Designing a minibinder against HisH

The target is the imidazole glycerol phosphate synthase subunit HisH from Nitrososphaerota: MVRLALYDYGAGNIFSLKNSFEKRGATVQVINSLSNDDNNYSGLLLPGVGSFDTAMHSLSADMIHSYVKDTMPVLGICLGMEMFFERSQEGSCKGLSIMNGEVVSLPDTMKVPHMGWNSLHIQHSGTLLDGMDDGSWMYFVHSYMAKPNDDSLVTATSDYGIRVPAVVEYRNYFGTQFHPEKSGASGGIILDNFMRECSH

The starting design is a 78-residue minibinder: SEYEKEVKKLLKELKDHYKDMDPQEIFKILEKLVKFLMKMGKSPEEVVKILYSHVKKNGMDEFDESTLEEMVKRYLAQ

The target site includes two strand tryptophans, Trp117 and Trp137, and a stretch from Ser183 to Ser186 that runs from loop into helix. The binder meets it with helices 2 and 4 and nearby loops. All structures and effects on binding here are computational predictions, not measurements. Each trial mutates the best design so far, called the incumbent, and is compared with it.

1. Does Pro23Leu+Glu31Val reduce the binder's predicted affinity? Result: Yes, greatly. In the starting design, binder Pro23 rests against target Trp117 and Gly184, while binder Glu31 only grazes target Trp137. The variant cannot be placed reliably and is dropped. Compact, rigid proline may suit the start of helix 2, but the two mutations are not tested separately.

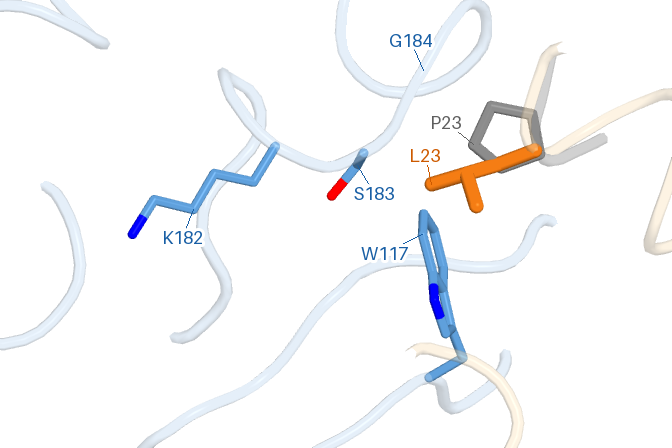
Pro23Leu is overlaid on the incumbent's pose near target Trp117 and Gly184, with the old side chain gray, the new one orange and target residues blue. These views use one predicted model apiece and draw its polar contacts as dashes; the text goes by what most predictions agree on, which may be fewer bonds.

2. Would Asp64Asn+Glu70Gln hurt the binder's modelled grip? Result: No, it would improve it. In a binder loop, Asp64 hardly reaches target Met115, whereas Asn64 hydrogen-bonds to its backbone. On helix 4, Glu70 lies against target Trp137, whereas Gln70 brushes target Asn118 and Asp159. Either the new bond or the removal of negative charge near Asp159 could be helping. This variant becomes the incumbent.

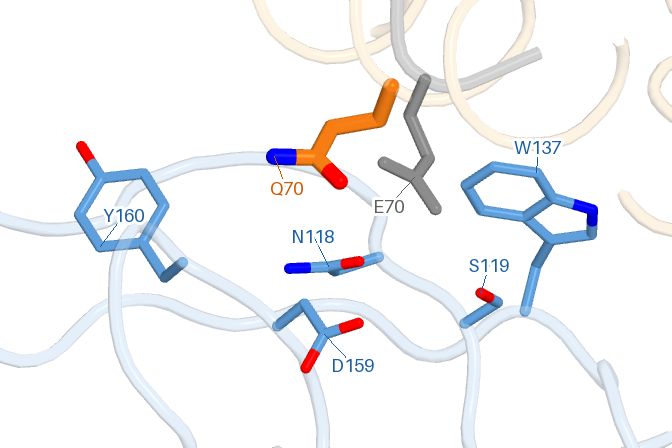
Glu70Gln is shown with target Asn118, Trp137 and Asp159.

3. Does Gln24Thr+Glu62Leu leave predicted binding better or worse? Result: Worse. Binder Gln24 hydrogen-bonds to the backbone of target Trp137 and Ser183, but the shorter threonine only skims Ala185 and Ser186. Binder Asp22 also loses its hold on target Gly184 and Ala185. In the binder's loop, Leu62 trades packing against target Trp117 for a backbone hydrogen bond to it and contact with Tyr139. These gains apparently fail to cover the losses, and the incumbent stays.

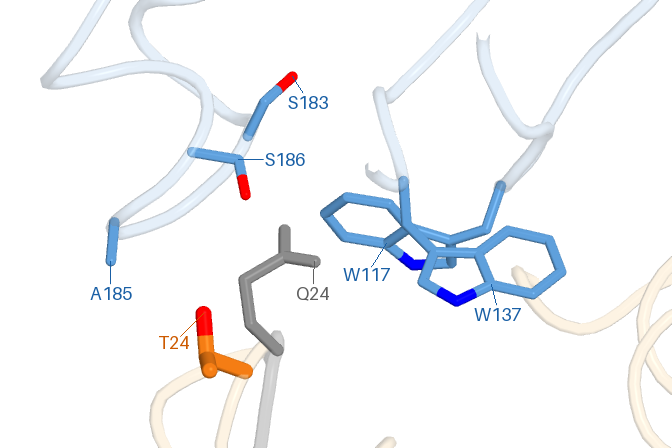
Gln24Thr is shown with target Trp137, Ser183, Ala185 and Ser186.

4. Which label fits the prediction for Thr67Ser: better, worse or tie? Result: Worse. At this helix 4 position, both side chains touch target Trp117 and hydrogen-bond to its backbone. Serine lacks threonine's methyl group and loses the contact with target Trp137, which probably explains the cost in this design. Threonine stays.

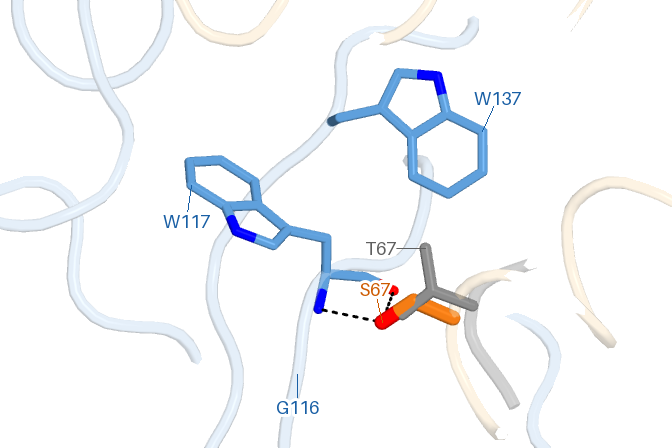
Thr67Ser is shown with target Gly116, Trp117 and Trp137.

5. Could Asp22Gln+Gln24Asn+Glu31Trp give the binder a tighter hold? Result: No, a far looser one is predicted. The mutations alter the loop residue that bonds to the backbone of target Ala185, shorten binder Gln24 and add bulk beside target Trp137. No dependable complex emerges, so the blame cannot be assigned, and none of them is kept.

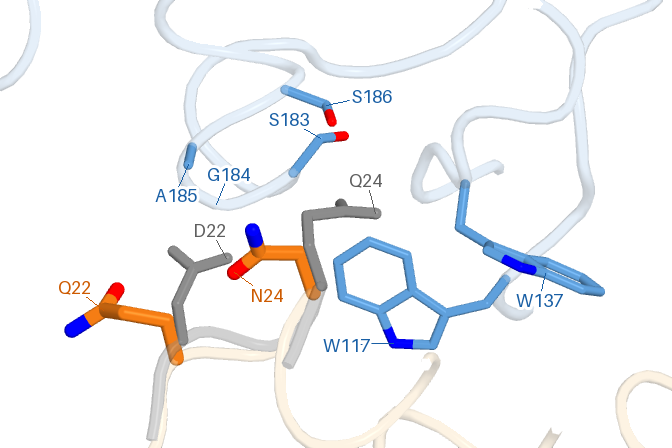
Asp22Gln+Gln24Asn is overlaid on the incumbent's pose near target Trp137 and Ser183 to Ser186.

6. If you introduce Gln24Met, does predicted binding go down? Result: Yes, it drops sharply, and the binder's placement becomes uncertain. Methionine is about as long as glutamine but has no amide to hydrogen-bond with the backbone of target Trp137 and Ser183. This suggests that filling the space is not enough at this helix 2 position. Glutamine stays.

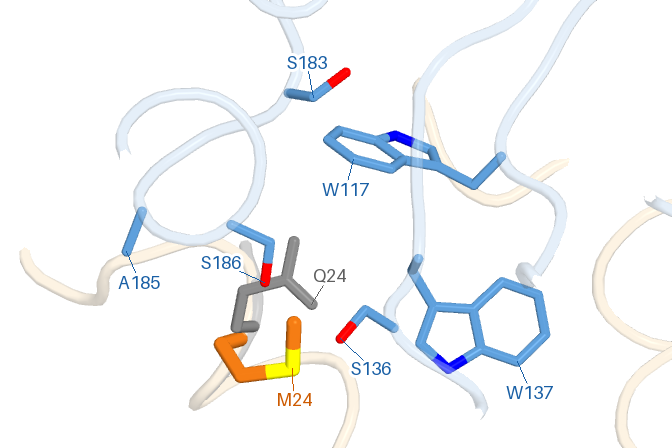
Gln24Met is overlaid on the incumbent's pose near target Trp137, Ser183 and Ser186.

7. Does Phe27Trp+Glu31Val+Ser66Tyr reduce the computed affinity? Result: Yes, by a wide margin. In the incumbent, Phe27 on helix 2 leans on both target tryptophans, while Glu31 and Ser66 lightly touch target Trp137 and Tyr160, respectively. Larger rings may crowd the interface, but there is no trustworthy bound structure to confirm it. The variant is set aside.

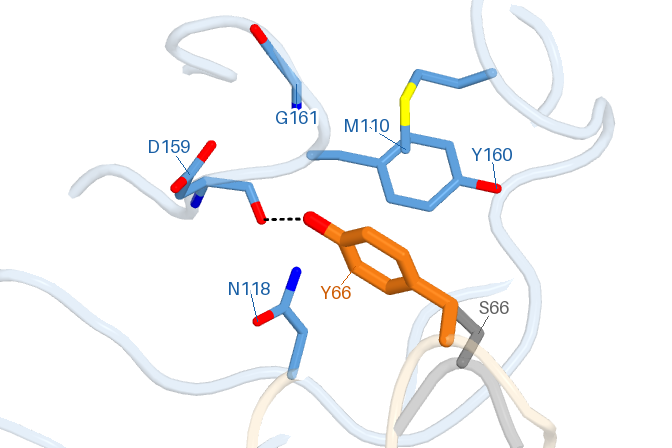
Ser66Tyr is shown with target Asn118, Asp159 and Tyr160.

8. Would Phe27Tyr hurt the binder's grip? Result: Yes, it is expected to weaken binding severely. The mutation adds only a hydroxyl to the ring lying against target Trp117 and Trp137, yet no convincing binding mode remains. The spot may be too tight or too nonpolar for that group. The incumbent is unchanged.

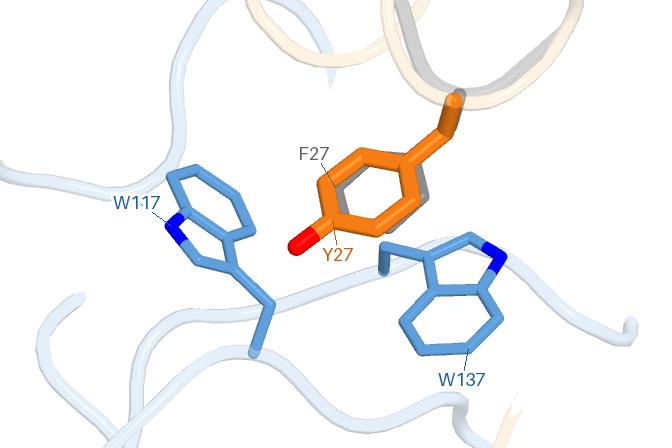
Phe27Tyr is shown with target Trp117 and Trp137.

9. Is binding predicted to be better or worse with Thr67Val? Result: Much better. Valine replaces threonine's hydroxyl with a methyl, giving up the hydrogen bond to the backbone of target Trp117 while still touching both tryptophans. Elsewhere, binder Glu62 and Arg74 gain hydrogen bonds to target Trp117 and Ser119, respectively, while binder Phe63 loses its packing and Asn64 its bond. A nonpolar branch may suit these rings, although the surrounding shifts could also contribute. Val67 is carried forward.

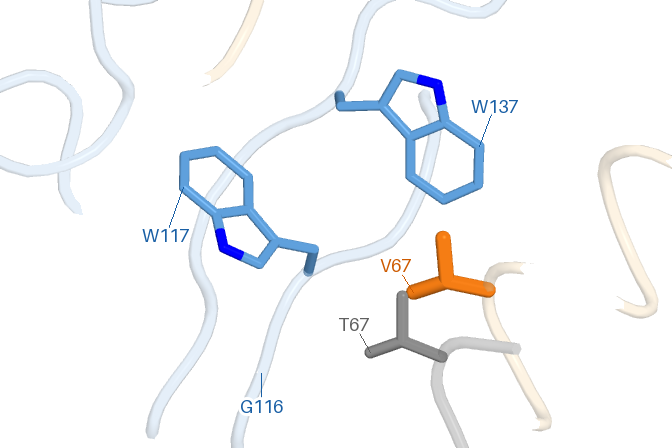
Thr67Val is shown with target Gly116, Trp117 and Trp137.

10. Could Gln24Val tighten the modelled hold? Result: No, it loosens it drastically. The incumbent's Gln24 hydrogen-bonds to target Ser186 as well as to the backbone of Trp137 and Ser183. Valine's short hydrocarbon side chain can make none of these bonds, which is probably why the variant finds no clear position on the target. It is discarded.

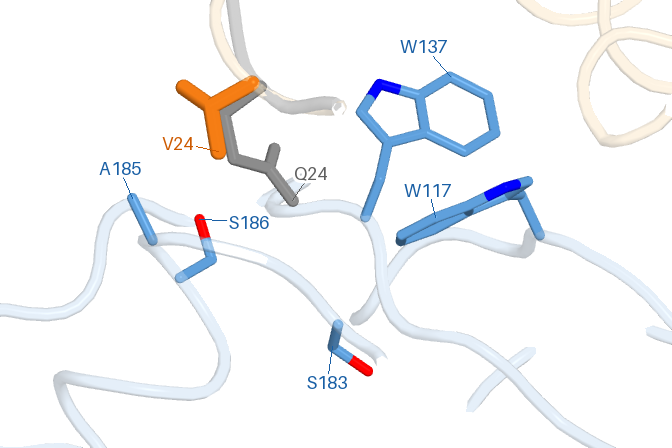
Gln24Val is overlaid on the incumbent's pose near target Trp137, Ser183 and Ser186.

11. If you introduce Gln24Tyr+Phe27Met+Arg74Gln, does binding go down? Result: Yes, a steep drop is predicted. Along with the Gln24 amide and the Phe27 ring, the binder gives up Arg74, which reaches from helix 4 to bond with target Ser119 and the Gly135 backbone. Losing Gln24 might be enough alone, but the complex is too uncertain to interpret. The incumbent stands.

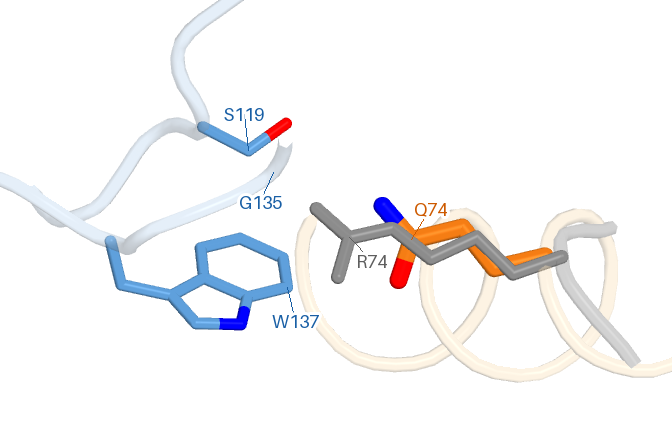
Arg74Gln is overlaid on the incumbent's pose near target Ser119, Gly135 and Trp137.

12. Does Gln24Asn+Gln70Leu+Arg74Leu lower the predicted affinity? Result: Yes, greatly. Binder Asn24 keeps bonds to the target's Trp137 backbone and Ser186 but misses Ser183. Binder Leu70 and Leu74 settle against target Asn118 and Asp159, giving up their predecessors' hydrogen bonds and contact with Trp137. Binder Val67 also leaves both tryptophans. Any of these losses could matter, and the mutations are not kept.

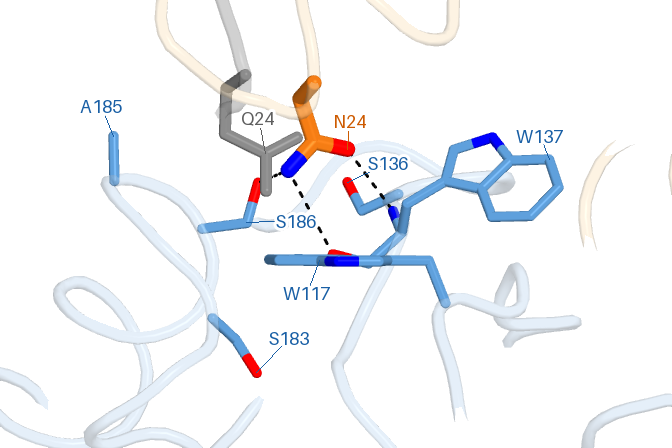
Gln24Asn is shown with target Ser136, Trp137, Ser183 and Ser186.

13. Would Leu33Ala hurt the binder's grip? Result: No, predicted binding holds about steady. This helix 2 position makes no lasting contact with the target as either leucine or alanine, which may be why trimming it matters little. The incumbent keeps leucine.

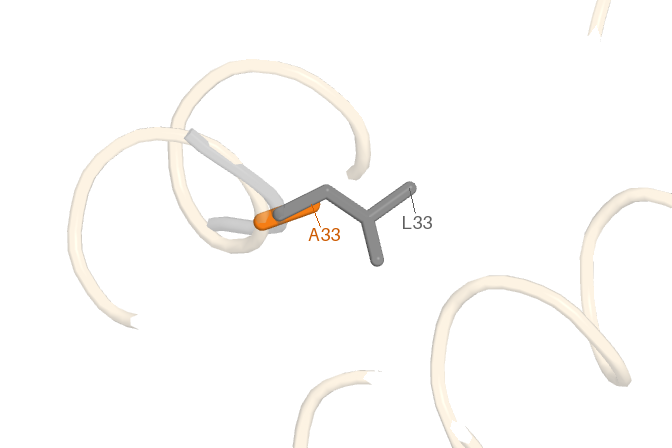
Leu33Ala is shown with no target residue close enough to draw.

14. Does Leu11Phe+Phe27Ile+Val67Ser leave computed binding better or worse? Result: Better. Position 11 on helix 1 has no stable target contact before or after, and Ile27 touches both target tryptophans as phenylalanine does. Binder Ser67 regains the bond to the Trp117 backbone but loses contact with Trp137. Meanwhile, binder Glu31 now lies against Trp137 and hydrogen-bonds to it, and Phe63 returns to Trp117, though binder Gln24, Glu62 and Gln70 lose some hydrogen bonding. Since serine alone fares worse in trial 4, its effect may depend on, or be offset by, the other mutations. None can be credited individually, and all three enter the incumbent.

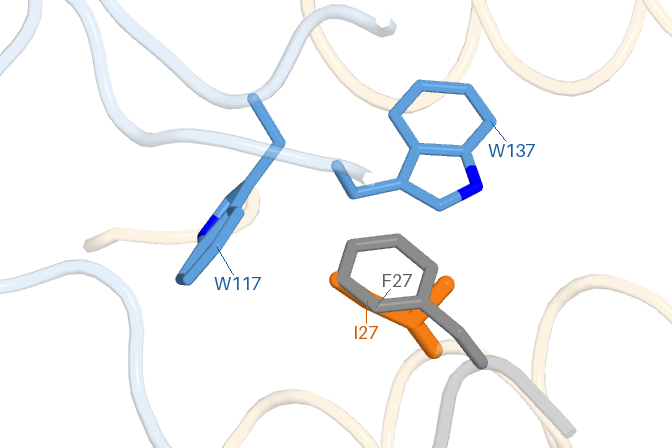
Phe27Ile is shown with target Trp117 and Trp137.

15. Is the prediction for Gln24Met+Glu31Tyr+Arg74Lys better, worse or a tie? Result: Far worse. All three original binder residues engage target Trp137, and Arg74 also bonds to the backbone of target Gly135. The variant has no reliable placement and is dropped. Gln24Met is damaging alone in trial 6, so this says little about tyrosine or lysine.

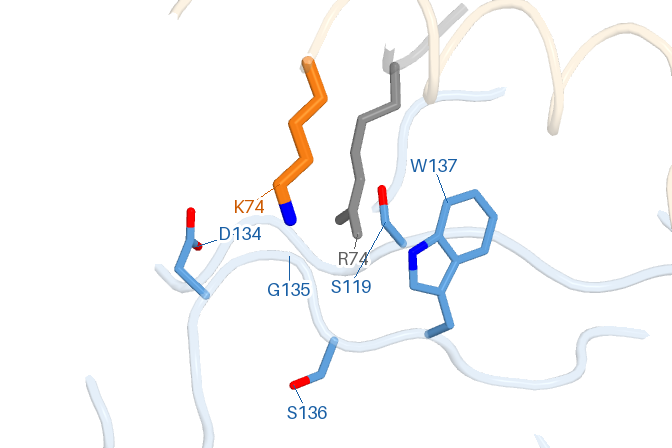
Arg74Lys is shown with target Ser119, Gly135 and Trp137.

The best design comes from trial 14 and is predicted to bind far better than the start. It carries Leu11Phe+Phe27Ile+Asp64Asn+Thr67Ser+Glu70Gln: SEYEKEVKKLFKELKDHYKDMDPQEIIKILEKLVKFLMKMGKSPEEVVKILYSHVKKNGMDEFNESSLEQMVKRYLAQ

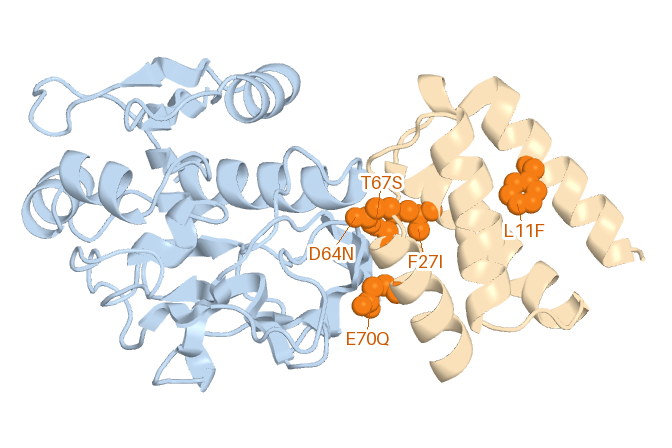
The final complex has the target in pale blue, the binder in pale orange and side chains that differ from the start as orange spheres.

The predictions favor a binder that covers target Trp117 and Trp137 with nonpolar side chains and hydrogen-bonds to the nearby backbone. The clearest preference is for binder Gln24, whose amide reaches the backbone of both Trp137 and Ser183: every variant that replaces it loses. Binder position 27 suits a hydrocarbon side chain, phenylalanine or, in the final combination, isoleucine, with Pro23, Phe63 and Met71 adding to the cover. Position 67 depends on context, since valine is best as a single change but serine appears in the best design.

Around this core, the favored design has polar residues. Binder Asp22, Asn64 and Arg74 bond to the backbone of target Ala185, Met115 and Gly135, respectively. Binder Glu31 and Gln70 meet target Trp137, and binder Lys73 forms a salt bridge with target Asp159, though none of these is tested alone. The predictions argue against shortening Gln24 or removing its amide, against tyrosine at position 27 and, less certainly, against tryptophan there or replacing Pro23 or Arg74.